The target was a putative ribosomal N-acetyltransferase, YdaF, from Martelella, or possibly one domain of it. Its binding site was a mosaic of helix, strand and loop, rich in acidic side chains. The binder was an antibody Fv, with heavy (HC) and light (LC) chains each numbered sequentially. All structures and binding verdicts came from computed predictions of the interface, not from measurement.

Target sequence: MAFQIPDLAVTESDRLSFSVFAPQDAPRLAGLHSDPEGERYLFRDGMVWSEAYAASEIAKWRQTFAERGYSKFKLTRKSDGAFLGRAGFGFDETYGVAELGYTIARAEWGKGYATEAAARLARWFFEEDLDDRFIAFAVPENAASVAVPRKIGMREIAPLTVKGIVCASFEMGVERG

Starting Fv: VH: QVQLQQPGTDLVKPGASVKLSCKASGYDKTIRQAHWVKQRPGQGLEWIGNIFAYLGITNQNEKFKNKATLTVDKSSSTAYMHLSSLTSEDSAVYYCAIRRKSVLYWGQGTTLTVSS VL: DIVMTQSQKFMSTSVGDRVSVTCKASQNVYRNLAWYQQKPGQSPKALIYSATNRASGVPDRFTGSGSGTDFTLTISDVQSEDLTEYFCEQRFSASTTFGGGTKLEIK

The two are predicted to dock like this:
């Protein structure tokens, strides 16, 4: 049975719309990850994404959405429809938990989009009852990425090892009543 | 606190179909993720499937993929399960449950009897 | 499918005792494990989620422990109302599965 994922916003913030990547988005996702300097601080050690790799990641993210109700979402600016990057959750099989991640197009850095996206997604995750907690991690040398979890109020936890890298690590949980 | 209302019993004939309902009420009655579980007399719990009400995405136990169809009507806060081609093996209690904070909150169940 | 095994279908205990109900997963489910109580003629009620967290309104005598493949529900100071059936549930996979159940009976 083939499942259908409508091309509609899953949620939104003041400036951003969040939707599930479609297979035809592979070129724009590869474009987002085409800057080796931007990729330097990600877990592919500066390696850029091919369209084929982007397509395979989109397929995985669509599967995660069908199975778990969350995904790495396509970010669109509401004012002009511009593609700004991606943000959302994946299932981390090493730690068995949802993991928040974000990548903003380099031309759009310094405008608070990563923090806005992360803050909205953190609220959305618990509003939709998707799980009782999630984690985030960032390469310590990436100060901007480390700052985002702190800005949205995630609790710093002991560093986790991700793909051989010891990362600054954070957790947010649902309030226990 | 959410409350799930299911009809207590339903009696149907072999070969027929039935649409079981599960209506949420109370303080936060929004259905976001609904589950259905079968329990035959004296037996354990058997997961049938779930539905994420946003966009209607379903996951089903393979055993039930040609037996059960899950839907949610968001405007009435009601989850539905359609069971087809009923046989006596479909006689059971059918629970709906919604997941909140990683916990299932269960309805009281509908006792379905399939009999001539 | 992930098989959840509760090796003892019945366990005998007395009011005031400490009893432990076990659940074993066929593969690593991390902390994606819940416990439910079901009294005769009633629907299941949540006790524990995420392996160790008590659900709202659940008495302190119920404690969950474990991770990975081996999980335990411990009832300290057993009360007469606790002499009923307990199920574990894994929610790691999309195809959620339940253990076969363990019924606590008076010794």
């Amino acid at each position: 049975m083939a499942f259908q994922i409508p091309d509609l916003a899953v949620t939104e913030s003041d400036r951003l719309s969040f939707s599930v990547f479609a297979p035809q988005d592979a070129p724009r996702l590869a474009g987002l990850h085409s800057d080796p300097e931007g990729e330097r601080y990600l877990f592919r050690d500066g390696m850029v994404w091919s369209e084929a790799y982007a397509a395979s990641e989109i397929a995985k993210w669509r599967q995660t959405f069908a199975e778990r109700g969350y995904s790495k979402f396509k970010l669109t600016r509401k004012s002009d429809g511009a593609f700004l990057g991606r943000a959302g959750f994946g299932f981390d099989e090493t730690y068995g938990v949802a993991e928040l991640g974000y990548t903003i197009a380099r031309a759009e850095w310094g405008k608070g989009y990563a923090t806005e996206a992360a803050a909205r997604l953190a609220r959305w995750f618990f509003e939709e009852d998707l799980d009782d907690r999630f984690i985030a991690f960032a390469v310590p040398e990436n100060a901007a990425s480390v700052a985002v979890p702190r800005k949205i109020g995630m609790r710093e936890i002991a560093p986790l090892t991700v793909k051989g890298i010891v990362c600054a690590s954070f957790e947010m949980g649902v309030e226990r009543g | 606190q959410v409350q799930l209302q299911q009809p207590g019993t339903d009696l149907v004939k072999p070969g027929a179909s039935v649409k079981l309902s599960c209506k949420a009420s109370g303080y936060d009655k929004t259905i976001r993720q609904a589950h259905w579980v079968k329990q035959r007399p004296g037996q354990g719990l058997e997961w049938i499937g779930n539905i994420f009400a946003y966009l209607g995405i379903t996951n089903q136990n393979e055993k039930f993929k040609n037996k059960a169809t899950l839907t949610v009507d968001k405007s009435s806060s009601t989850a539905y399960m359609h069971l087809s081609s009923l046989t006596s093996e479909d006689s059971a209690v059918y629970y709906c449950a919604i997941r909140r904070k990683s916990v299932l909150y269960w309805g009281q169940g509908t006792t379905l009897t399939v009999s001539s | 499918d992930i098989v959840m095994t509760q090796s003892q279908k019945f366990m005998s205990t007395s009011v005031g005792d400490r009893v432990s109900v076990t659940c074993k997963a066929s593969q690593n489910v991390y902390r994606n494990l819940a416990w439910y109580q079901q009294k005769p003629g009633q629907s299941p009620k949540a006790l524990i989620y995420s392996a160790t967290n008590r659900a709202s309104g659940v008495p302190d005598r119920f404690t969950g422990s474990g991770s990975g493949t081996d999980f335990t529900l411990t009832i300290s100071d057993v009360q007469s109302e606790d002499l009923t059936e307990y199920f574990c549930e894994q929610r790691f996979s999309a195809s959620t599965t339940f253990g076969g159940g363990t019924k606590l009976e008076i010794k």

In the starting model, CDR-H2 lay against the target's Phe65–Gly69 stretch, and LC Tyr30 against its Glu93–Gly96 loop. An acidic segment of the target, Glu127–Asp132, met HC Arg32, HC Arg100 and LC Arg91.

## Variant 1: LC N53S

LC Asn53, in CDR-L2, only grazed the target's Asp132 and Arg176. With serine there, predicted affinity was essentially unchanged, and the starting design remained the running best. Ser53 held no steady contact, and HC Ser102 and LC Tyr49 lost contacts with Asp132. The asparagine had probably contributed little.

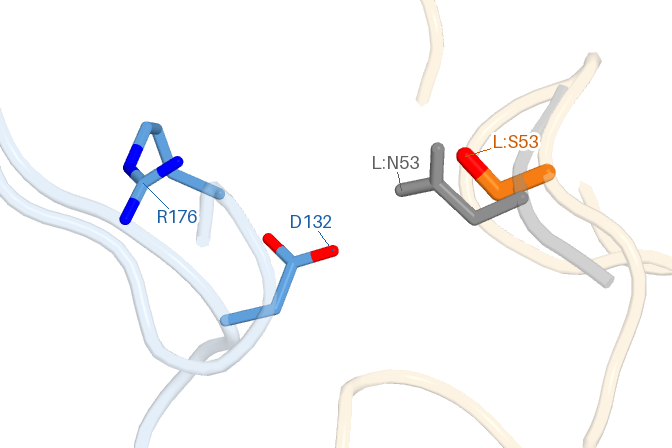
LC N53S near Asp132 and Arg176, with the old side chain gray, the new one orange and target residues blue. The close-ups each come from a single predicted structure, whose polar contacts are dashed; the discussion ignores those that don't recur across predictions.

## Variant 2: HC R99S/LC F92W

HC Arg99, in CDR-H3, brushed the target's Asp129. LC Phe92, in CDR-L3, rested on the target's Phe91 and hydrogen-bonded through its backbone to Arg68. The variant came out far behind in the prediction and was dropped. It could not be placed on the target with confidence. Either the lost positive charge or the bulkier ring might have been responsible.

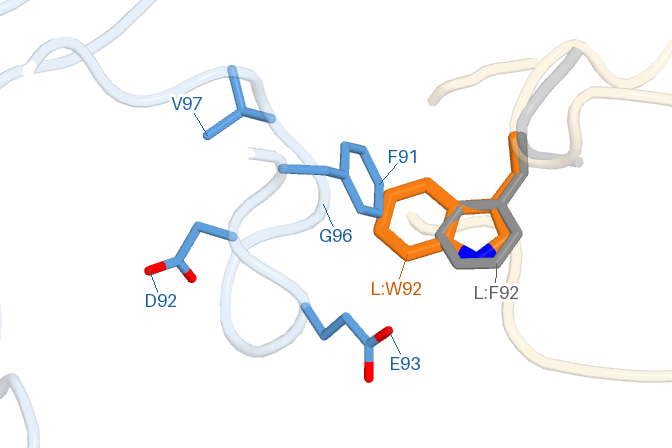
LC F92W overlaid on the earlier pose, beside target Phe91, Glu93 and Gly96.

## Variant 3: LC R31K

LC Arg31, in CDR-L1, sat close to a like charge, the target's Arg133. Lysine left the prediction level and was not kept. It formed no lasting contact, so easing this apparent repulsion seemed to be worth little.

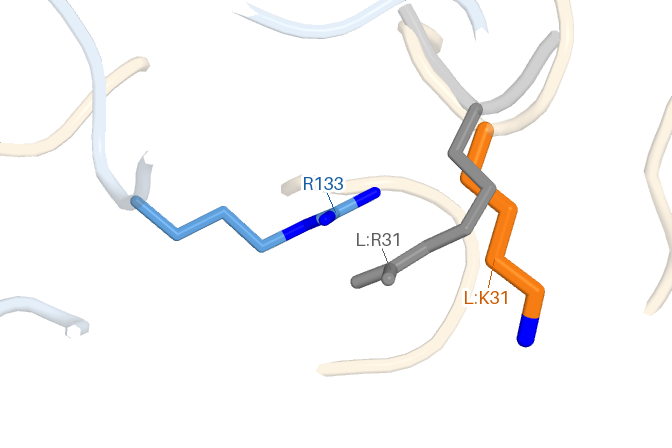
LC R31K and target Arg133.

## Variant 4: LC Y30L

LC Tyr30 lay along the target's Thr94, Tyr95 and Gly96 and hydrogen-bonded to the Glu93 backbone. The leucine variant tied with the running best in the prediction and was set aside. Leu30 touched only Tyr95, and contacts from HC Ser102 to Asp132 and LC Tyr49 to Arg176 lapsed. New HC contacts with the target's Asp129 and Leu130 may have compensated.

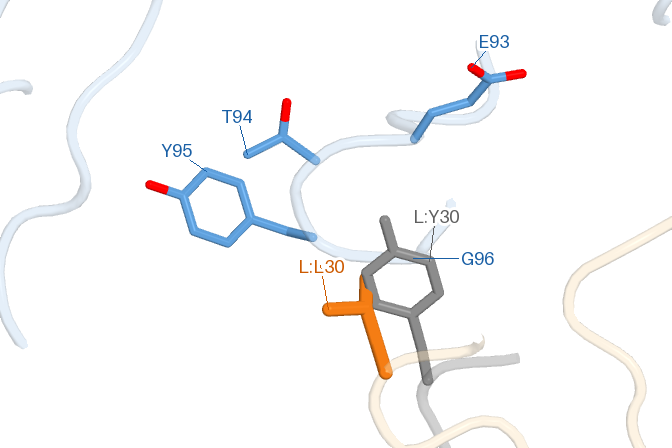
LC Y30L against the target's Glu93–Gly96 loop.

## Variant 5: HC R99E

This substitution reversed the charge of HC Arg99, which had only light contact with the target's Asp129. Predicted affinity decreased sharply, and arginine stayed. No reliable binding pose emerged. Both variants lacking Arg99 had fared this way, suggesting that it mattered beyond its slight contact, perhaps by offsetting the acidic segment's charge or by shaping CDR-H3.

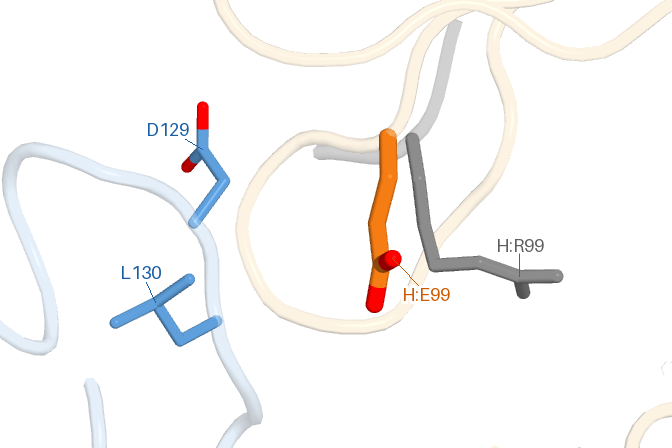
HC R99E overlaid on the earlier pose, near target Asp129 and Leu130.

## Variant 6: LC F92Y

A hydroxyl was added to LC Phe92, the ring resting on the target's Phe91. Predicted affinity held steady, and the running best stood. Tyr92 preserved both that packing and the backbone hydrogen bond to Arg68, so the hydroxyl was apparently tolerated without being useful.

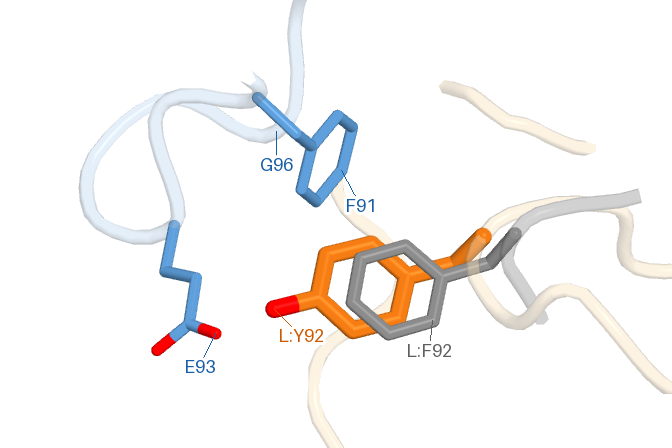
LC F92Y beside target Phe91, Glu93 and Gly96.

## Variant 7: HC N59E/LC S50H

HC Asn59, in CDR-H2, hydrogen-bonded to the backbone of the target's Ala66, and LC Ser50, in CDR-L2, to Asp132. Replacing both put the variant far behind in the prediction, and it was discarded. The model found no dependable pose. Glutamate cannot donate a hydrogen bond to a backbone carbonyl, and histidine might have crowded Asp132, but their effects could not be separated.

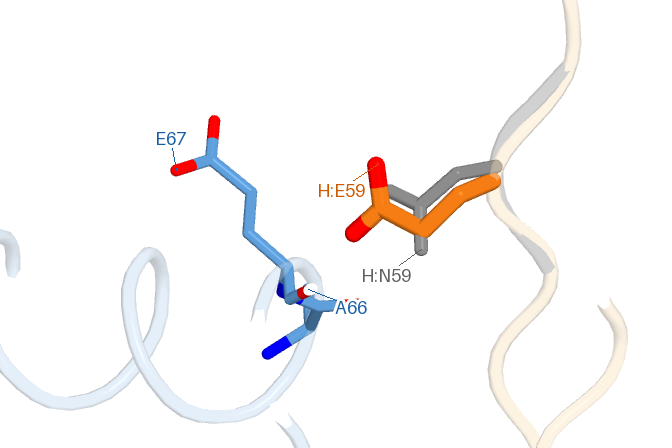
HC N59E overlaid on the earlier pose, near target Ala66 and Glu67.

## Variant 8: HC Y54K

HC Tyr54, in CDR-H2, lay against the target's Val10 and Phe65. With lysine, predicted affinity increased, and this variant became the running best. Lys54 exchanged the ring's packing for a hydrogen bond to the Val10 backbone. A flexible, positively charged side chain may have suited this edge of an acidic site better.

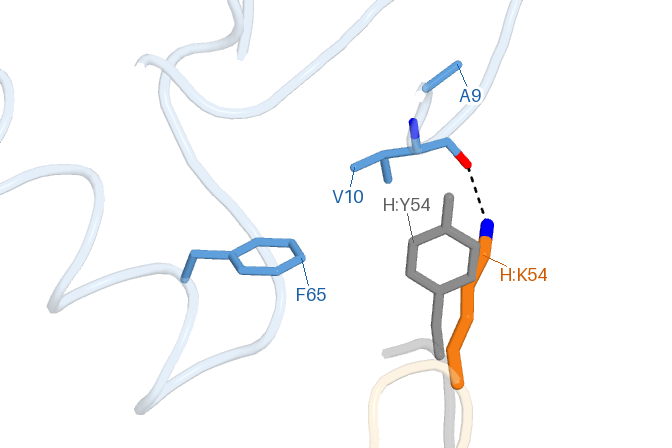
HC Y54K near target Ala9, Val10 and Phe65.

## Variant 9: HC F52Y

HC Phe52, also in CDR-H2, covered the target's Glu67, Arg68 and Gly69. Tyrosine brought a large decrease in predicted affinity and was not adopted. Of those contacts, only Gly69 remained. The ring had probably fitted too closely to accommodate a hydroxyl without shifting.

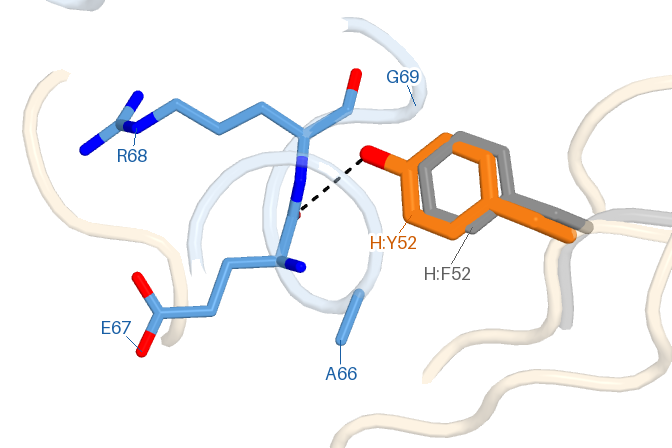
HC F52Y against the target's Ala66–Gly69 stretch.

## Variant 10: HC F52W/N59T

The ring on the target's Glu67–Gly69 was enlarged, and HC Asn59, bonded to the Ala66 backbone, became threonine. The pair came out behind in the prediction and was left out. Thr59 preserved the hydrogen bond, whereas Trp52 reached the target's Leu130 but lost Glu67. That made the altered fit of the ring the likelier cause, although neither substitution was tested alone.

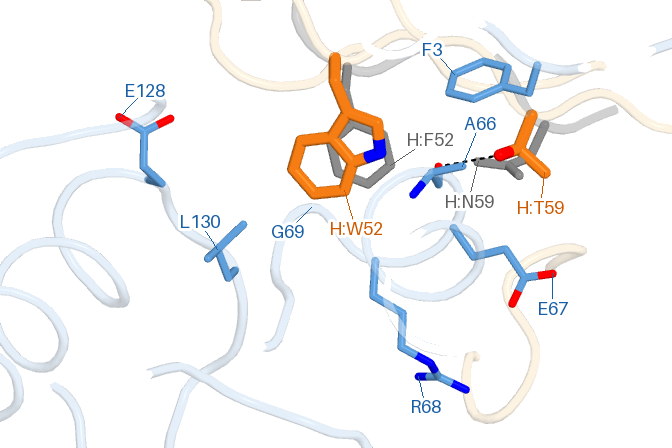
HC F52W/N59T near target Ala66–Gly69 and Leu130.

## Variant 11: HC L55F/K101L

In the running best, HC Leu55 of CDR-H2 touched the target's Phe65, and HC Lys101 of CDR-H3 leaned on Val174. The variant came out ahead in the prediction, and both substitutions were carried forward alongside Y54K.

HC Phe55 spread across the target's Ile5, Pro6, Leu8, Val10 and Phe65, while HC Leu101 stayed on Val174. HC Lys54 now packed against Val10 instead of hydrogen-bonding to it, and LC Arg91 gained a hydrogen bond to the Leu130 backbone. Both new side chains matched nonpolar partners, a plausible source of the gain, but their shares were unknown.

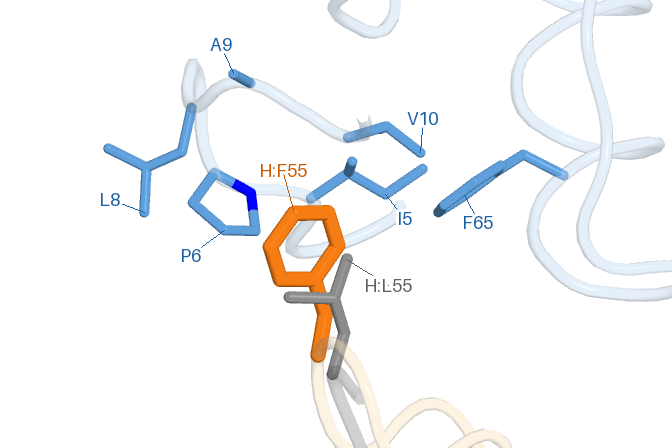
HC L55F among target Ile5, Pro6, Leu8, Val10 and Phe65.

## Variant 12: HC L101I

HC Leu101, resting on the target's Val174, was exchanged for its isomer. The prediction hardly moved, so leucine was retained. Ile101 met the same valine, suggesting that this contact was indifferent to where the side chain branched.

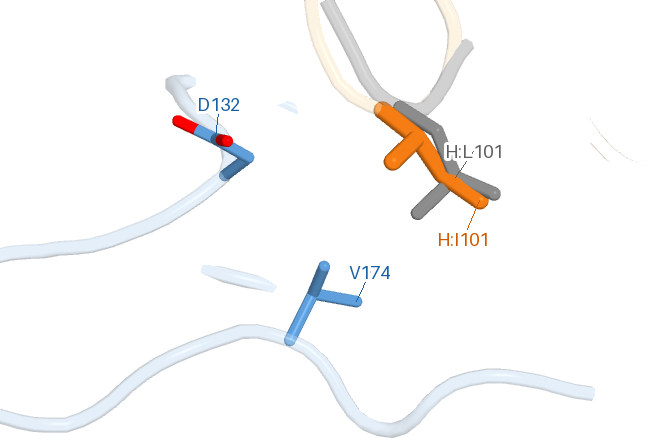
HC L101I near target Asp132 and Val174.

## Variant 13: HC F52L/LC F92Y

HC Phe52 covered the target's Glu67–Gly69, while LC Phe92 engaged Phe91 and Arg68. Predicted affinity decreased when both were replaced, and the variant was dropped. Tyr92 kept its contacts and added Gly96, but Leu52 merely skimmed Phe65, Ala66 and Gly69. HC Phe55 also lost Ile5, and HC Asp28 approached the like-charged Asp129. Since F92Y had been neutral earlier, losing the flat ring at HC 52 was the probable cause.

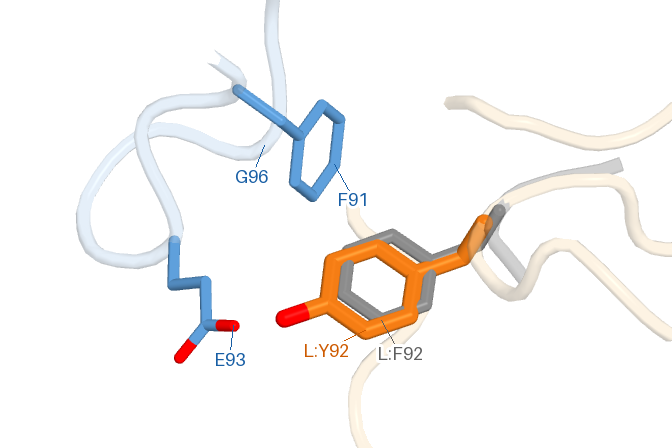
LC F92Y with target Phe91, Glu93 and Gly96.

## Variant 14: LC F92Y

LC Phe92, still against the target's Phe91, now became tyrosine as the only change to the running best. The two were about even in the prediction, and phenylalanine stayed. The Phe91 packing and Arg68 hydrogen bond persisted, strengthening the case that F52L had caused the preceding loss.

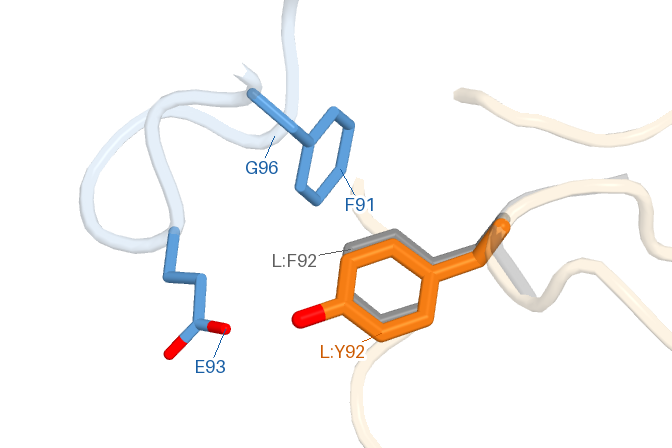
LC F92Y next to target Phe91, Glu93 and Gly96.

## Variant 15: LC S56D

LC Ser56, in CDR-L2, had no regular partner on the target. Aspartate made no appreciable difference to predicted affinity and was not kept. Asp56 formed a salt bridge with Arg176, while HC Phe55 lost touch with Ile5. A peripheral ion pair may barely have repaid the cost of shedding water.

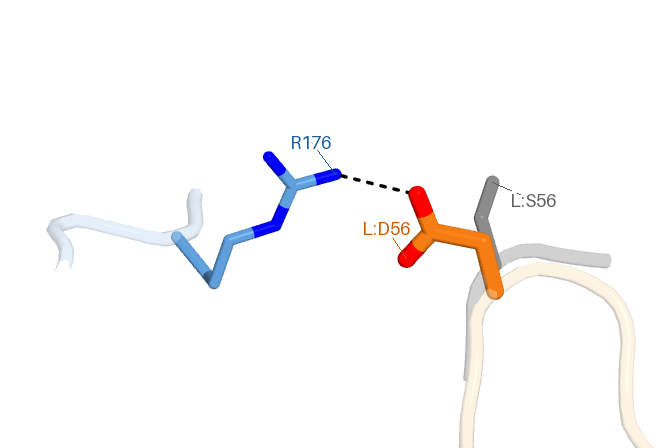
LC S56D and target Arg176.

## The resulting design

The best design was variant 11, carrying HC Y54K/L55F/K101L. It came out far ahead of the start in the prediction, with a confidently modelled interface.

Final Fv: VH: QVQLQQPGTDLVKPGASVKLSCKASGYDKTIRQAHWVKQRPGQGLEWIGNIFAKFGITNQNEKFKNKATLTVDKSSSTAYMHLSSLTSEDSAVYYCAIRRLSVLYWGQGTTLTVSS VL: DIVMTQSQKFMSTSVGDRVSVTCKASQNVYRNLAWYQQKPGQSPKALIYSATNRASGVPDRFTGSGSGTDFTLTISDVQSEDLTEYFCEQRFSASTTFGGGTKLEIK

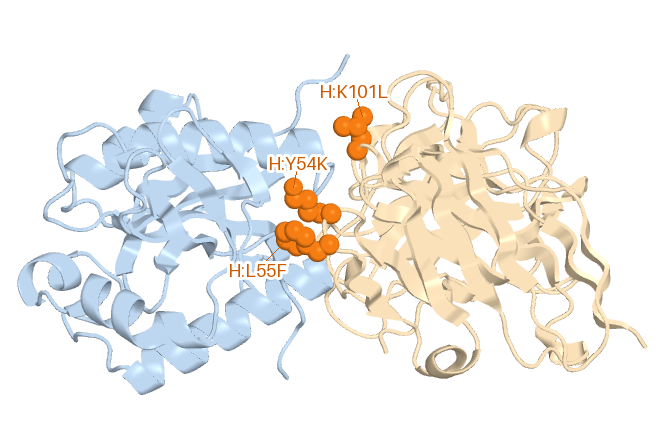
The final complex, with the target pale blue, the binder pale orange and side chains differing from the start as orange spheres.

## What the predictions favored

In CDR-H2, the predictions favored phenylalanine at HC 52 against the target's Glu67–Gly69, and lysine over tyrosine at HC 54 beside Val10. They also favored, as a pair, phenylalanine at HC 55 on the nonpolar patch around Pro6 and Phe65 and leucine at HC 101 on Val174, where isoleucine served equally well.

The target's acidic segment was matched by positive charge: HC Arg32, HC Arg100 and LC Arg91 formed modelled salt bridges, though they were never varied. Small polar residues supplied hydrogen bonds, from HC Asn59 to Ala66 and from HC Ser102 and LC Ser50 to Asp131 or Asp132. LC 92 accepted phenylalanine or tyrosine against Phe91, while the substitutions at LC 30, 31, 53 and 56 changed little.

The predictions argued against replacing HC Arg99, particularly with an acid, against combining HC N59E with LC S50H, and against making HC Phe52 larger, smaller or more polar.